User: The target is a DUF3368 domain-containing protein from the Terrabacteria group: MIIVSNTSPINYLILIGYIHLLPELFQQIIIPKTVYRELSDASAPSPVQNWIATPPDWLKIQPVNQPSDTILDLLDPGERAAIILAQEINADLLLLDDMKARRTATERGFAITGILGILDQAATMKLIDLPVAVQSLQNTSFWASDNLFQKLLDKHSYF

The starting design is a 63-residue minibinder: NDSEFQEKAKKLVKELIEKAKSNGEKPSAKKITNEVMEEVAEDEDDEDFKPLRIFFLFLQLAQ

Predicted complex (target, then binder):
């Protein structure tokens, strides 16, 4: 199973204390060198920089060897690199949060999810306290509509 | 509702795995996930949640 991630899902899972969900759900995640550089950058949050300084065994870092194209050039560098890498290694799933990046990857035939999908699946598997995880995510710079957060919570509001 | 989604998605994943095997093909996680999404997606919000649920159904059923 080959799973490629962009910067955003890793960044926010670190910030909310749920980065352990990635190996629990997926066993291994692959990131492009571009995404590794973004997580390591001085402008990244300090907890993210500290975490990526000692990457875990389940996180693999790979170079991107193929060139971009005019459609991918419209995306941020990490998103572009994640899609190119996914094409090179025939990824089974891409982790992307930005709507434009998600549409581009879907149009190229990739299955995709993002951090909200990860939280939804983790809650389904009883791995997290979803209201706590959602509240933590809402205390970051991560943006999603209130309706989307409420829809996520409503899916799991039963005894 | 979620239980109707889960039953419909599970049935479709099973059918697509069997179809791939009967054609002598290895079932593809991304291909089957996207084909089931085409059948079960009702709005844009479904793209945030349903793909990963379908992907995990595939992993469970393809073993």
């Amino acid at each position: 199973m080959i799973i490629v991630s962009n910067t955003s899902p890793i960044n926010y899972l670190i910030l909310i204390g749920y980065i352990h969900l990635l190996p629990e759900l997926f066993q291994q995640i692959i990131i492009p060198k571009t995404v590794y550089r973004e997580l390591s950058d001085a402008s990244a949050p300090s907890p993210v920089q500290n975490w990526i300084a000692t990457p875990p065994d389940w996180l693999k870092i790979q170079p991107v060897n193929q060139p971009s194209d005019t459609i991918l050039d419209l995306l941020d560098p990490g998103e572009r690199a994640a899609i190119i890498l996914a094409q090179e290694i025939n990824a089974d799933l891409l982790l992307l949060d930005d709507m434009k990046a998600r549409r581009t990857a879907t149009e190229r035939g990739f299955a995709i999810t993002g951090i909200l999908g990860i939280l939804d699946q983790a809650a389904t598997m009883k791995l997290i306290d979803l209201p706590v995880a959602v509240q933590s995510l809402q205390n970051t710079s991560f943006w999603a509509s209130d309706n989307l957060f409420q829809k996520l919570l409503d899916k799991h509001s039963y005894f | 509702n979620d239980s109707e989604f889960q039953e419909k998605a599970k049935k479709l994943v099973k059918e697509l795995i069997e179809k791939a095997k009967s054609n002598g093909e290895k079932p593809s996680a991304k291909k089957i996930t996207n084909e089931v999404m085409e059948e079960v997606a009702e709005d844009e919000d479904d793209e945030d949640f349903k793909p990963l649920r379908i992907f995990f159904l595939f992993l469970q059923l393809a073993q």

Where do they meet?

Reply: The binder's third helix lies across a hydrophobic target surface that includes Phe26, Leu93, Leu116 and Leu148, bordered by charged Arg102, Asp120, Lys151 and Lys155. Its second helix meets target residues Gly109 to Ala111. All structures and binding effects here are computed, not measured.

User: What happens with lysine in place of Arg53 and asparagine in place of Phe56, in the binder's third helix?

Reply: Arg53 bonds with target Asp120 and Thr124, while Phe56 rests against target Leu25, Phe26, Gln121 and Met125. The mutant comes out behind in the prediction. Lysine keeps arginine's partners, but asparagine only grazes Gln121, so lost packing is the likelier cause.

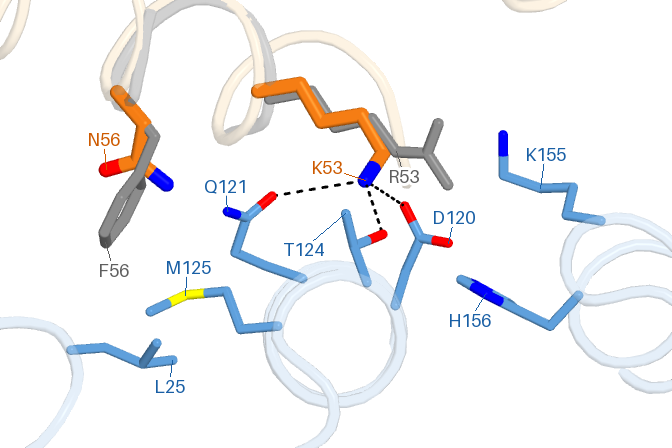
Lysine in place of Arg53 and asparagine in place of Phe56 near target Leu25 and Asp120, with old side chains gray, new ones orange and target residues blue. The close-ups each come from a single predicted structure, whose polar contacts are dashed; the discussion ignores those that don't recur across predictions.

User: And leucine in place of Asp2, with lysine in place of Arg53?

Reply: Asp2, in the first helix, forms a salt bridge with target Lys155, as Arg53 does with target Asp120. This pair is predicted to be very harmful. Lysine preserves its bridge and leucine cannot, which may explain the drop.

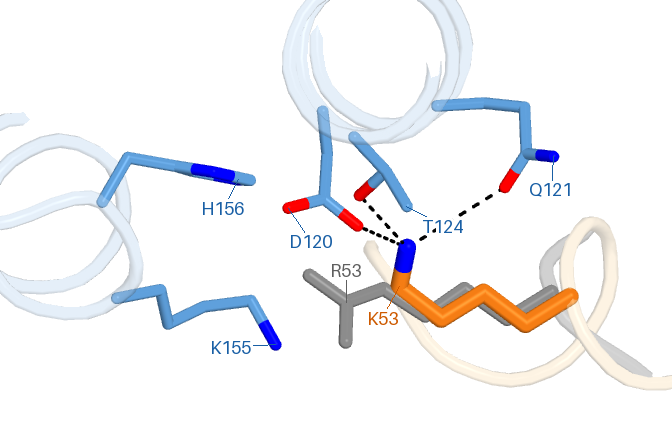
Lysine in place of Arg53, near target Asp120, Gln121 and Thr124.

User: Asparagine in place of Asp2 and leucine in place of Phe49?

Reply: Asp2 pairs with target Lys155; Phe49, in the third helix, sits among target Leu116, Asp120, Leu148, Lys151, Leu152 and Lys155. The result is computed to be strongly unfavorable. Asparagine bonds to the Lys155 backbone, and leucine misses Asp120 and Lys151. Lost charge and lost bulk could both matter.

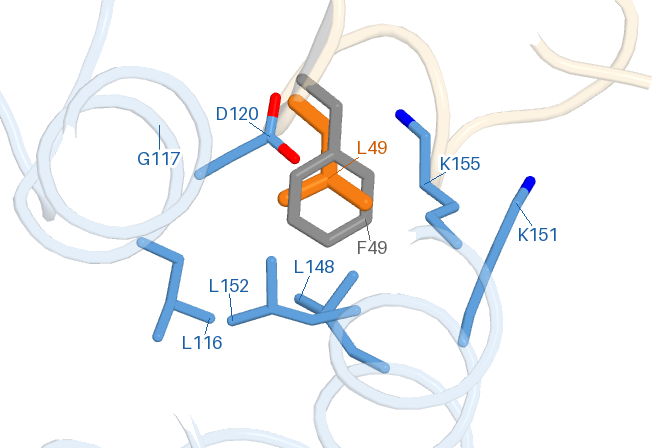
Leucine in place of Phe49, near target Leu116, Leu148 and Leu152.

User: What about arginine in place of Lys30, methionine in place of Phe56 and lysine in place of Leu59?

Reply: Lys30, in the second helix, hydrogen-bonds to target Asn90; Phe56 covers the patch around target Leu25, and Leu59 touches target Met1. This mutant comes out ahead in the prediction and becomes the parent for further edits. On the target, arginine lies against Asp92, Gly109 and Phe110, methionine retains Leu25 and Gln121, and lysine adds hydrogen bonds to Gln27 and the Leu25 backbone. Long polar side chains may suit these edges, though no single edit can be credited.

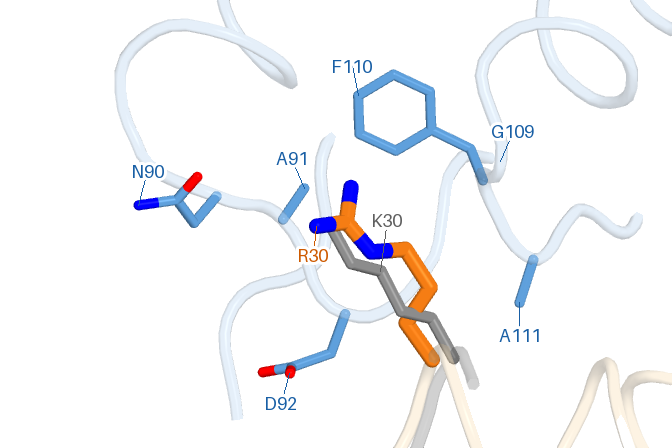
Arginine in place of Lys30, near target Asp92, Gly109 and Phe110.

User: Valine in place of Pro51, with arginine in place of both Leu52 and Phe55?

Reply: Within the third helix, Pro51 grazes target Ile112, Leu52 nestles against target Phe26 and Ile118, and Phe55 covers target Met1, Ile3 and Leu93. The prediction puts this mutant far behind, with no reliable placement. The hydrophobic surface probably resists buried charges.

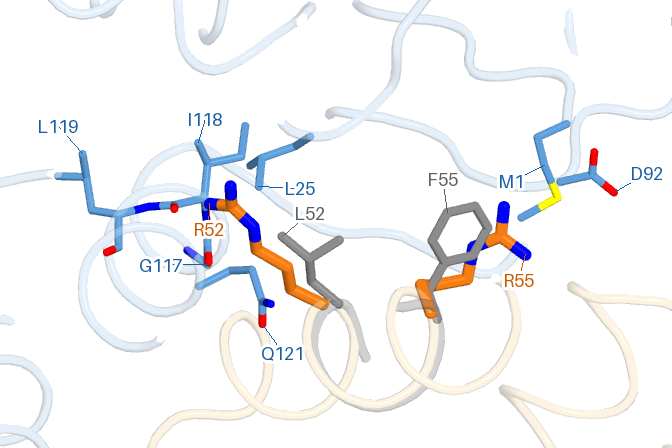
Arginine in place of Leu52 and Phe55, laid onto the parent's pose near target Met1 and Ile118.

User: Asparagine in place of Phe49 and phenylalanine in place of Pro51?

Reply: Phe49 contacts the target's leucine cluster (Leu116, Leu148, Leu152); Pro51 hardly reaches the target. These edits are predicted to be harmful. Asparagine hydrogen-bonds to target Thr113, Gly117 and Asp120, and the new ring meets target Thr106, Ala111 and Ile112. Apparently these gains cannot repay leaving the leucines.

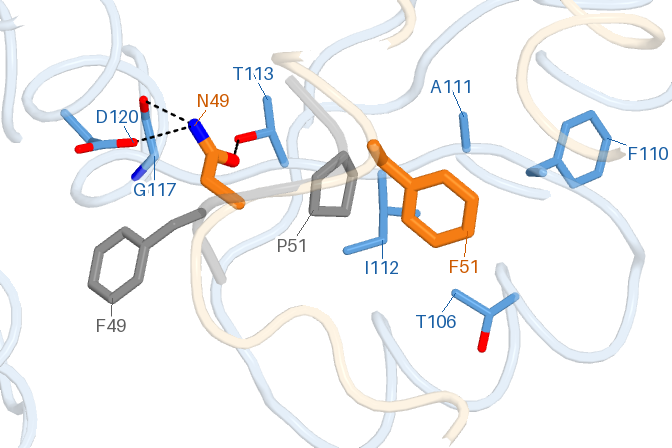
Asparagine in place of Phe49 and phenylalanine in place of Pro51, near target Ile112 and Asp120.

User: Phenylalanine in place of Leu52 and lysine in place of Arg53?

Reply: Leu52 fits among target Phe26, Thr113, Ile118 and Gln121, beside Arg53's bridge to target Asp120. The combination is computed to be highly unfavorable. The bridge survives, and the ring touches more residues but loses Ile118. It may fit poorly, though lysine could also contribute.

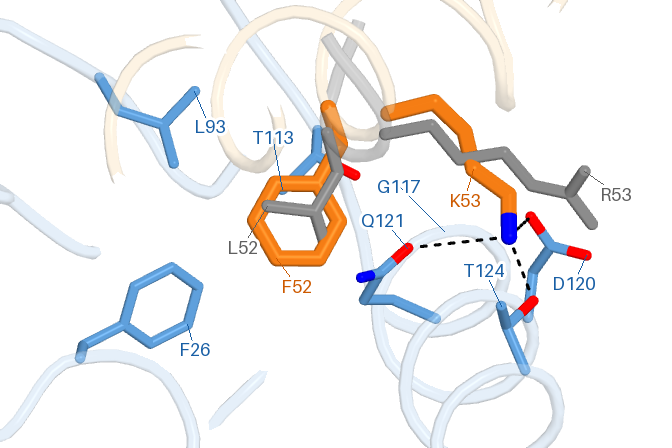
Phenylalanine in place of Leu52 and lysine in place of Arg53, near target Phe26 and Asp120.

User: Isoleucine in place of both Thr33 and Lys59, with phenylalanine in place of Pro51?

Reply: Thr33 touches target Ala111, Pro51 skims target Ile112, and Lys59 bonds to target Leu25 and Gln27. The mutant falls far behind in the prediction. The ring adds packing, but binder Ile33 scarcely reaches Ala111 and binder Ile59 loses the hydrogen bonds, plausibly outweighing that gain.

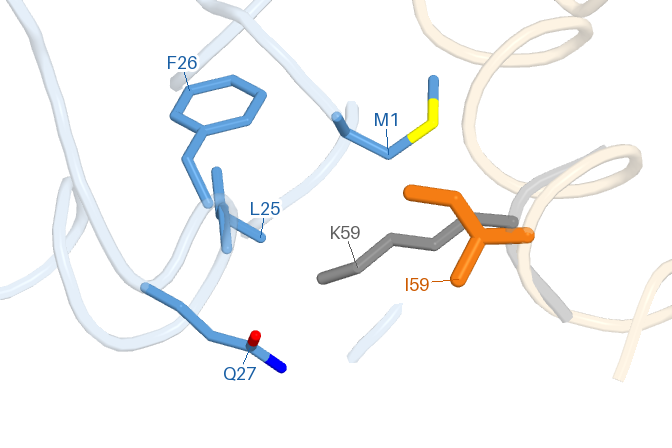
Isoleucine in place of Lys59, near target Met1, Leu25 and Gln27.

User: Phenylalanine in place of Asn34, methionine in place of Phe49 and leucine in place of Phe55?

Reply: Asn34 bonds to the target's Gly109 backbone, and both rings cover hydrophobic patches. The set is predicted to be very harmful. That bond gives way to packing, methionine misses target Leu116, and leucine keeps only target Met1 and Leu93. Hydrophobicity alone seems insufficient without the right shape.

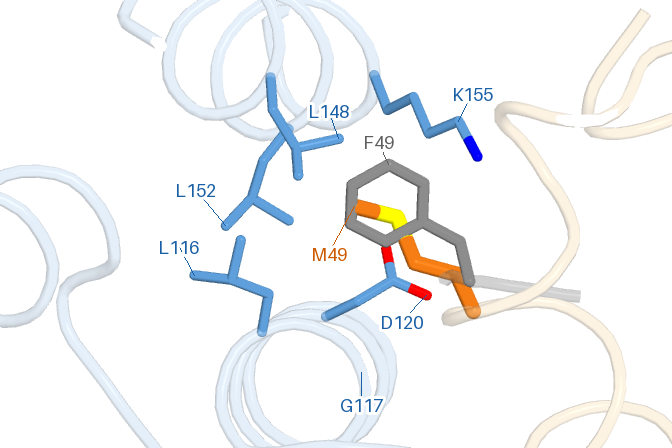
Methionine in place of Phe49, near target Leu116, Leu148 and Leu152.

User: Tyrosine in place of both Ala29 and Asp43?

Reply: Ala29, in the second helix, touches target Met1 and Asp92; Asp43, in a loop, grazes target Lys151. This is computed to be strongly unfavorable. Binder Tyr29 adds target Ala111, Tyr43 finds no lasting partner, and binder Arg30 rearranges its contacts. Crowding or the lost negative charge might be responsible.

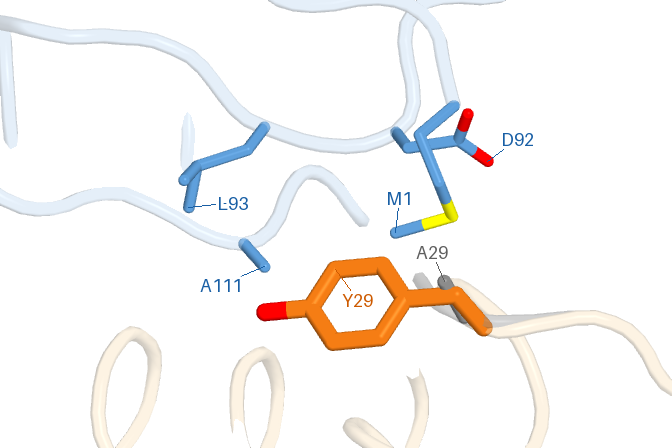
Tyrosine in place of Ala29, near target Met1, Asp92 and Ala111.

User: Leucine in place of Asp45 and phenylalanine in place of Lys59?

Reply: Toward opposite ends of the third helix, Asp45 pairs with target Lys151 and Lys59 bonds to target Leu25 and Gln27. The prediction leaves this mutant far behind. Leucine merely touches Lys151 and phenylalanine only target Met1, suggesting that the polar bonds matter.

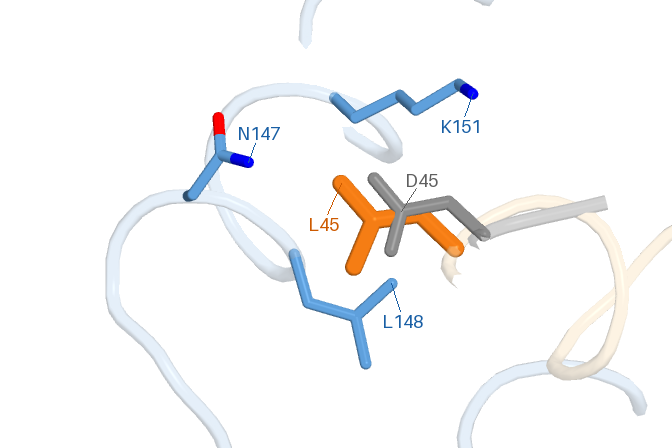
Leucine in place of Asp45, near target Leu148 and Lys151.

User: Serine in place of Thr33, leucine in place of Phe49 and isoleucine in place of Pro51?

Reply: Thr33 meets target Ala111, Phe49 the leucine cluster, and Pro51, faintly, target Ile112. Together the edits are predicted to be very harmful. Isoleucine reaches target Ala111 and Thr113, but serine loses steady contact, leucine misses target Leu116, and binder Asp45 loses its salt bridge. The losses probably add up.

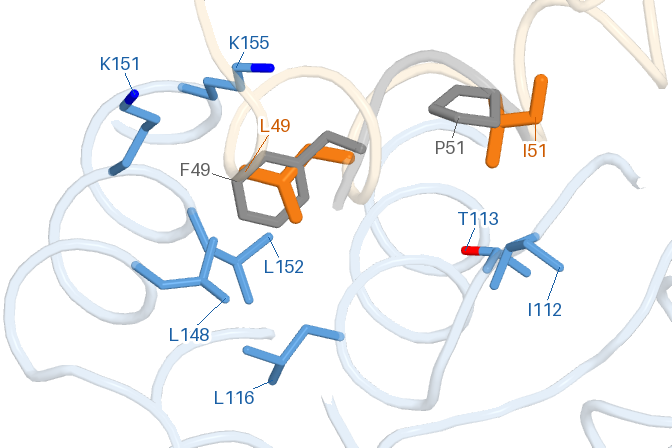
Leucine in place of Phe49 and isoleucine in place of Pro51, near target Thr113 and Leu148.

User: Glutamine in place of Arg30, tyrosine in place of Phe49 and valine in place of Leu52?

Reply: Arg30 lies along target Asp92, Gly109 and Phe110, while Phe49 and Leu52 occupy the hydrophobic center. The mutant is computed to be highly unfavorable. Its placement is too uncertain for contacts to explain why.

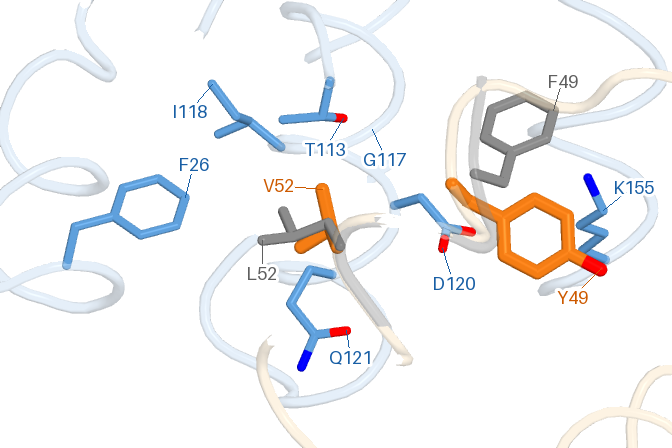
Tyrosine in place of Phe49 and valine in place of Leu52, near target Phe26 and Asp120.

User: Histidine in place of Asp45 and leucine in place of Arg53?

Reply: The old residues form salt bridges with target Lys151 and Asp120, respectively. This mutant comes out behind in the prediction. Histidine hydrogen-bonds to target Asn147 and leucine just brushes target Gln121; losing both bridges is the likely cost.

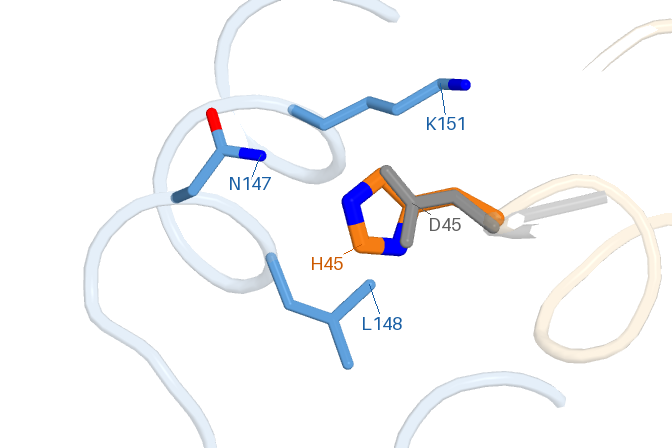
Histidine in place of Asp45, near target Asn147 and Lys151.

User: Tyrosine in place of Phe49 and leucine in place of Phe58?

Reply: Phe49 sits in the leucine cluster, and Phe58 touches target Met1. The pair is predicted to be very harmful. Leucine keeps Met1, but tyrosine retains only target Asp120 and Lys155, perhaps because its hydroxyl suits the cluster poorly.

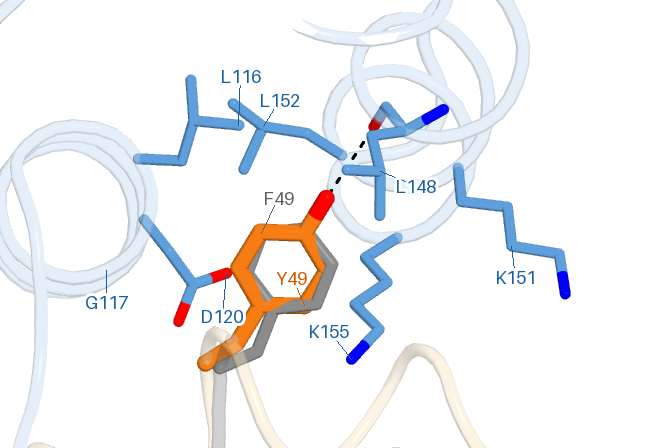
Tyrosine in place of Phe49, near target Leu116, Asp120 and Lys155.

User: Glutamate in place of Lys31 and phenylalanine in place of Asp48?

Reply: Lys31, in the second helix, has no lasting target contact; Asp48, in the third, pairs with target Arg102 and touches target Leu148. The edits are predicted to be helpful, and this mutant becomes the parent. Phenylalanine lies against target Met99, Arg102 and Leu148, with a backbone hydrogen bond to target Gly117. That packing probably outweighs the lost salt bridge, although glutamate, also without a steady partner, may contribute.

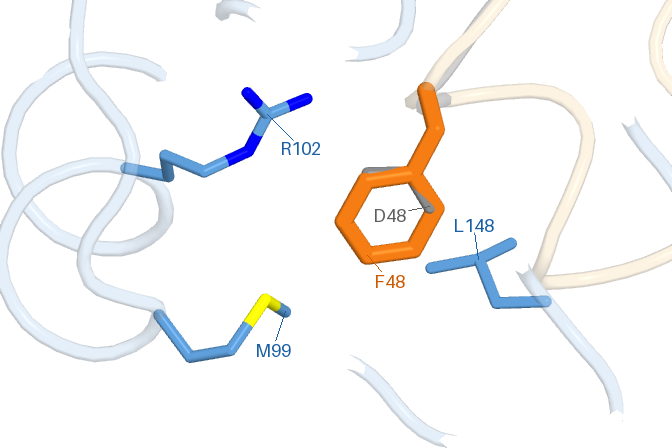
Phenylalanine in place of Asp48, near target Met99, Arg102 and Leu148.

User: Histidine in place of Phe49 and asparagine in place of Phe55?

Reply: Phe49 covers the leucine cluster, and Phe55 covers target Met1, Ile3, Asp92 and Leu93. The mutant lands far behind in the prediction, without a dependable pose. Polar side chains presumably serve these patches badly.

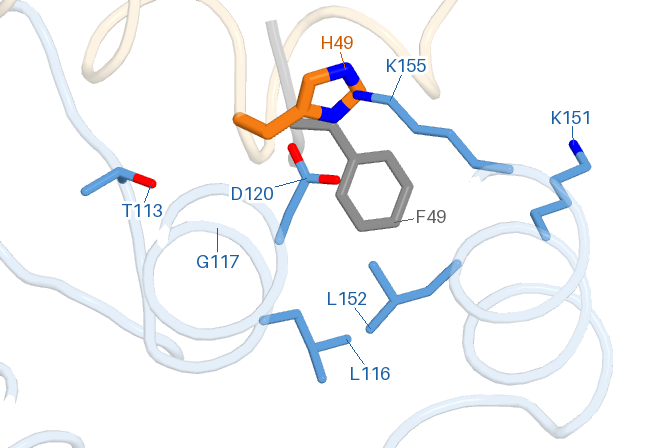
Histidine in place of Phe49, near target Leu116, Asp120 and Leu152.

User: Aspartate in place of Phe49 and valine in place of Pro51?

Reply: Phe49 touches the target's leucines and Asp120, while Pro51 skims target Ile112. This is computed to be strongly unfavorable. Valine meets target Ala111 and Ile112, but aspartate makes no stable contact, possibly repelled by Asp120 and ill suited to the leucines.

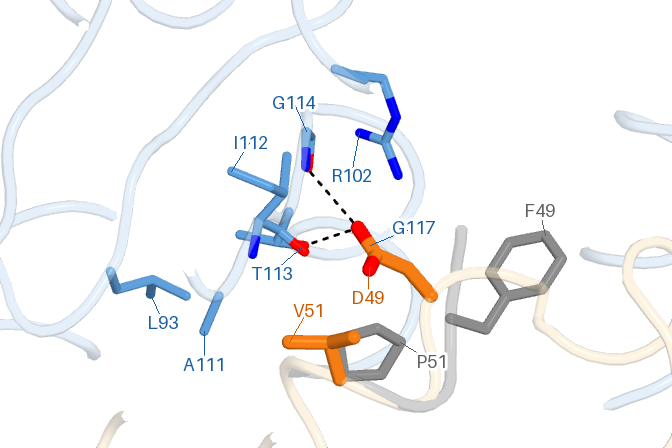
Aspartate in place of Phe49 and valine in place of Pro51, near target Ala111 and Ile112.

User: Methionine in place of Asp45, isoleucine in place of Glu47 and asparagine in place of Phe58?

Reply: Asp45 pairs with target Lys151, Glu47's backbone bonds to target Arg102, and Phe58 rests on target Met1. The set is predicted to be harmful. Isoleucine keeps the backbone bond, but methionine packs without a salt bridge and asparagine hardly reaches Met1. Either loss could matter.

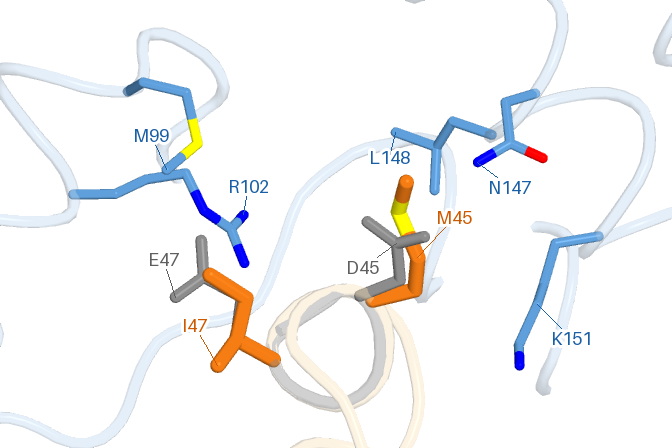
Methionine in place of Asp45 and isoleucine in place of Glu47, near target Arg102 and Lys151.

User: Which design is best overall?

Reply: The parent carrying Arg30, Glu31, Phe48, Met56 and Lys59 comes out far ahead of the start in the prediction: NDSEFQEKAKKLVKELIEKAKSNGEKPSAREITNEVMEEVAEDEDDEFFKPLRIFMLFKQLAQ

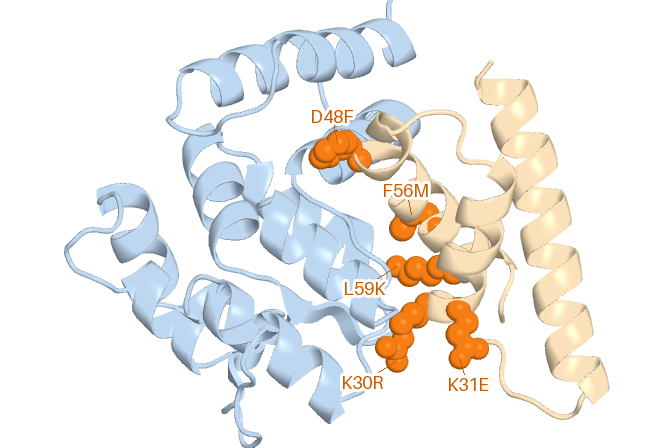
The final complex, with the target pale blue, the binder pale orange and side chains that differ from the start as orange spheres.

User: What does this target want from a binder?

Reply: The predictions favor a hydrophobic face on the third helix: Phe49 in the target's leucine cluster, Leu52 against target Phe26 and Ile118, Phe55 over target Ile3 and Leu93, and Phe48 beside target Met99 and Arg102.

Around that face, they favor polar partners: Asp45 for target Lys151, Arg53 for target Asp120, and Lys59 for target Gln27 and the Leu25 backbone. On the second helix, small Ala29, long Arg30, Thr33 and Asn34 line the target's loops.

Because edits came in groups, each preference is an inference. Still, the predictions argue against putting charged or polar groups in the hydrophobic center, reshaping binder positions 49, 52 and 55, removing the charge of binder Asp2, or trading the polar bonds at binder positions 45, 53 and 59 for hydrophobic bulk.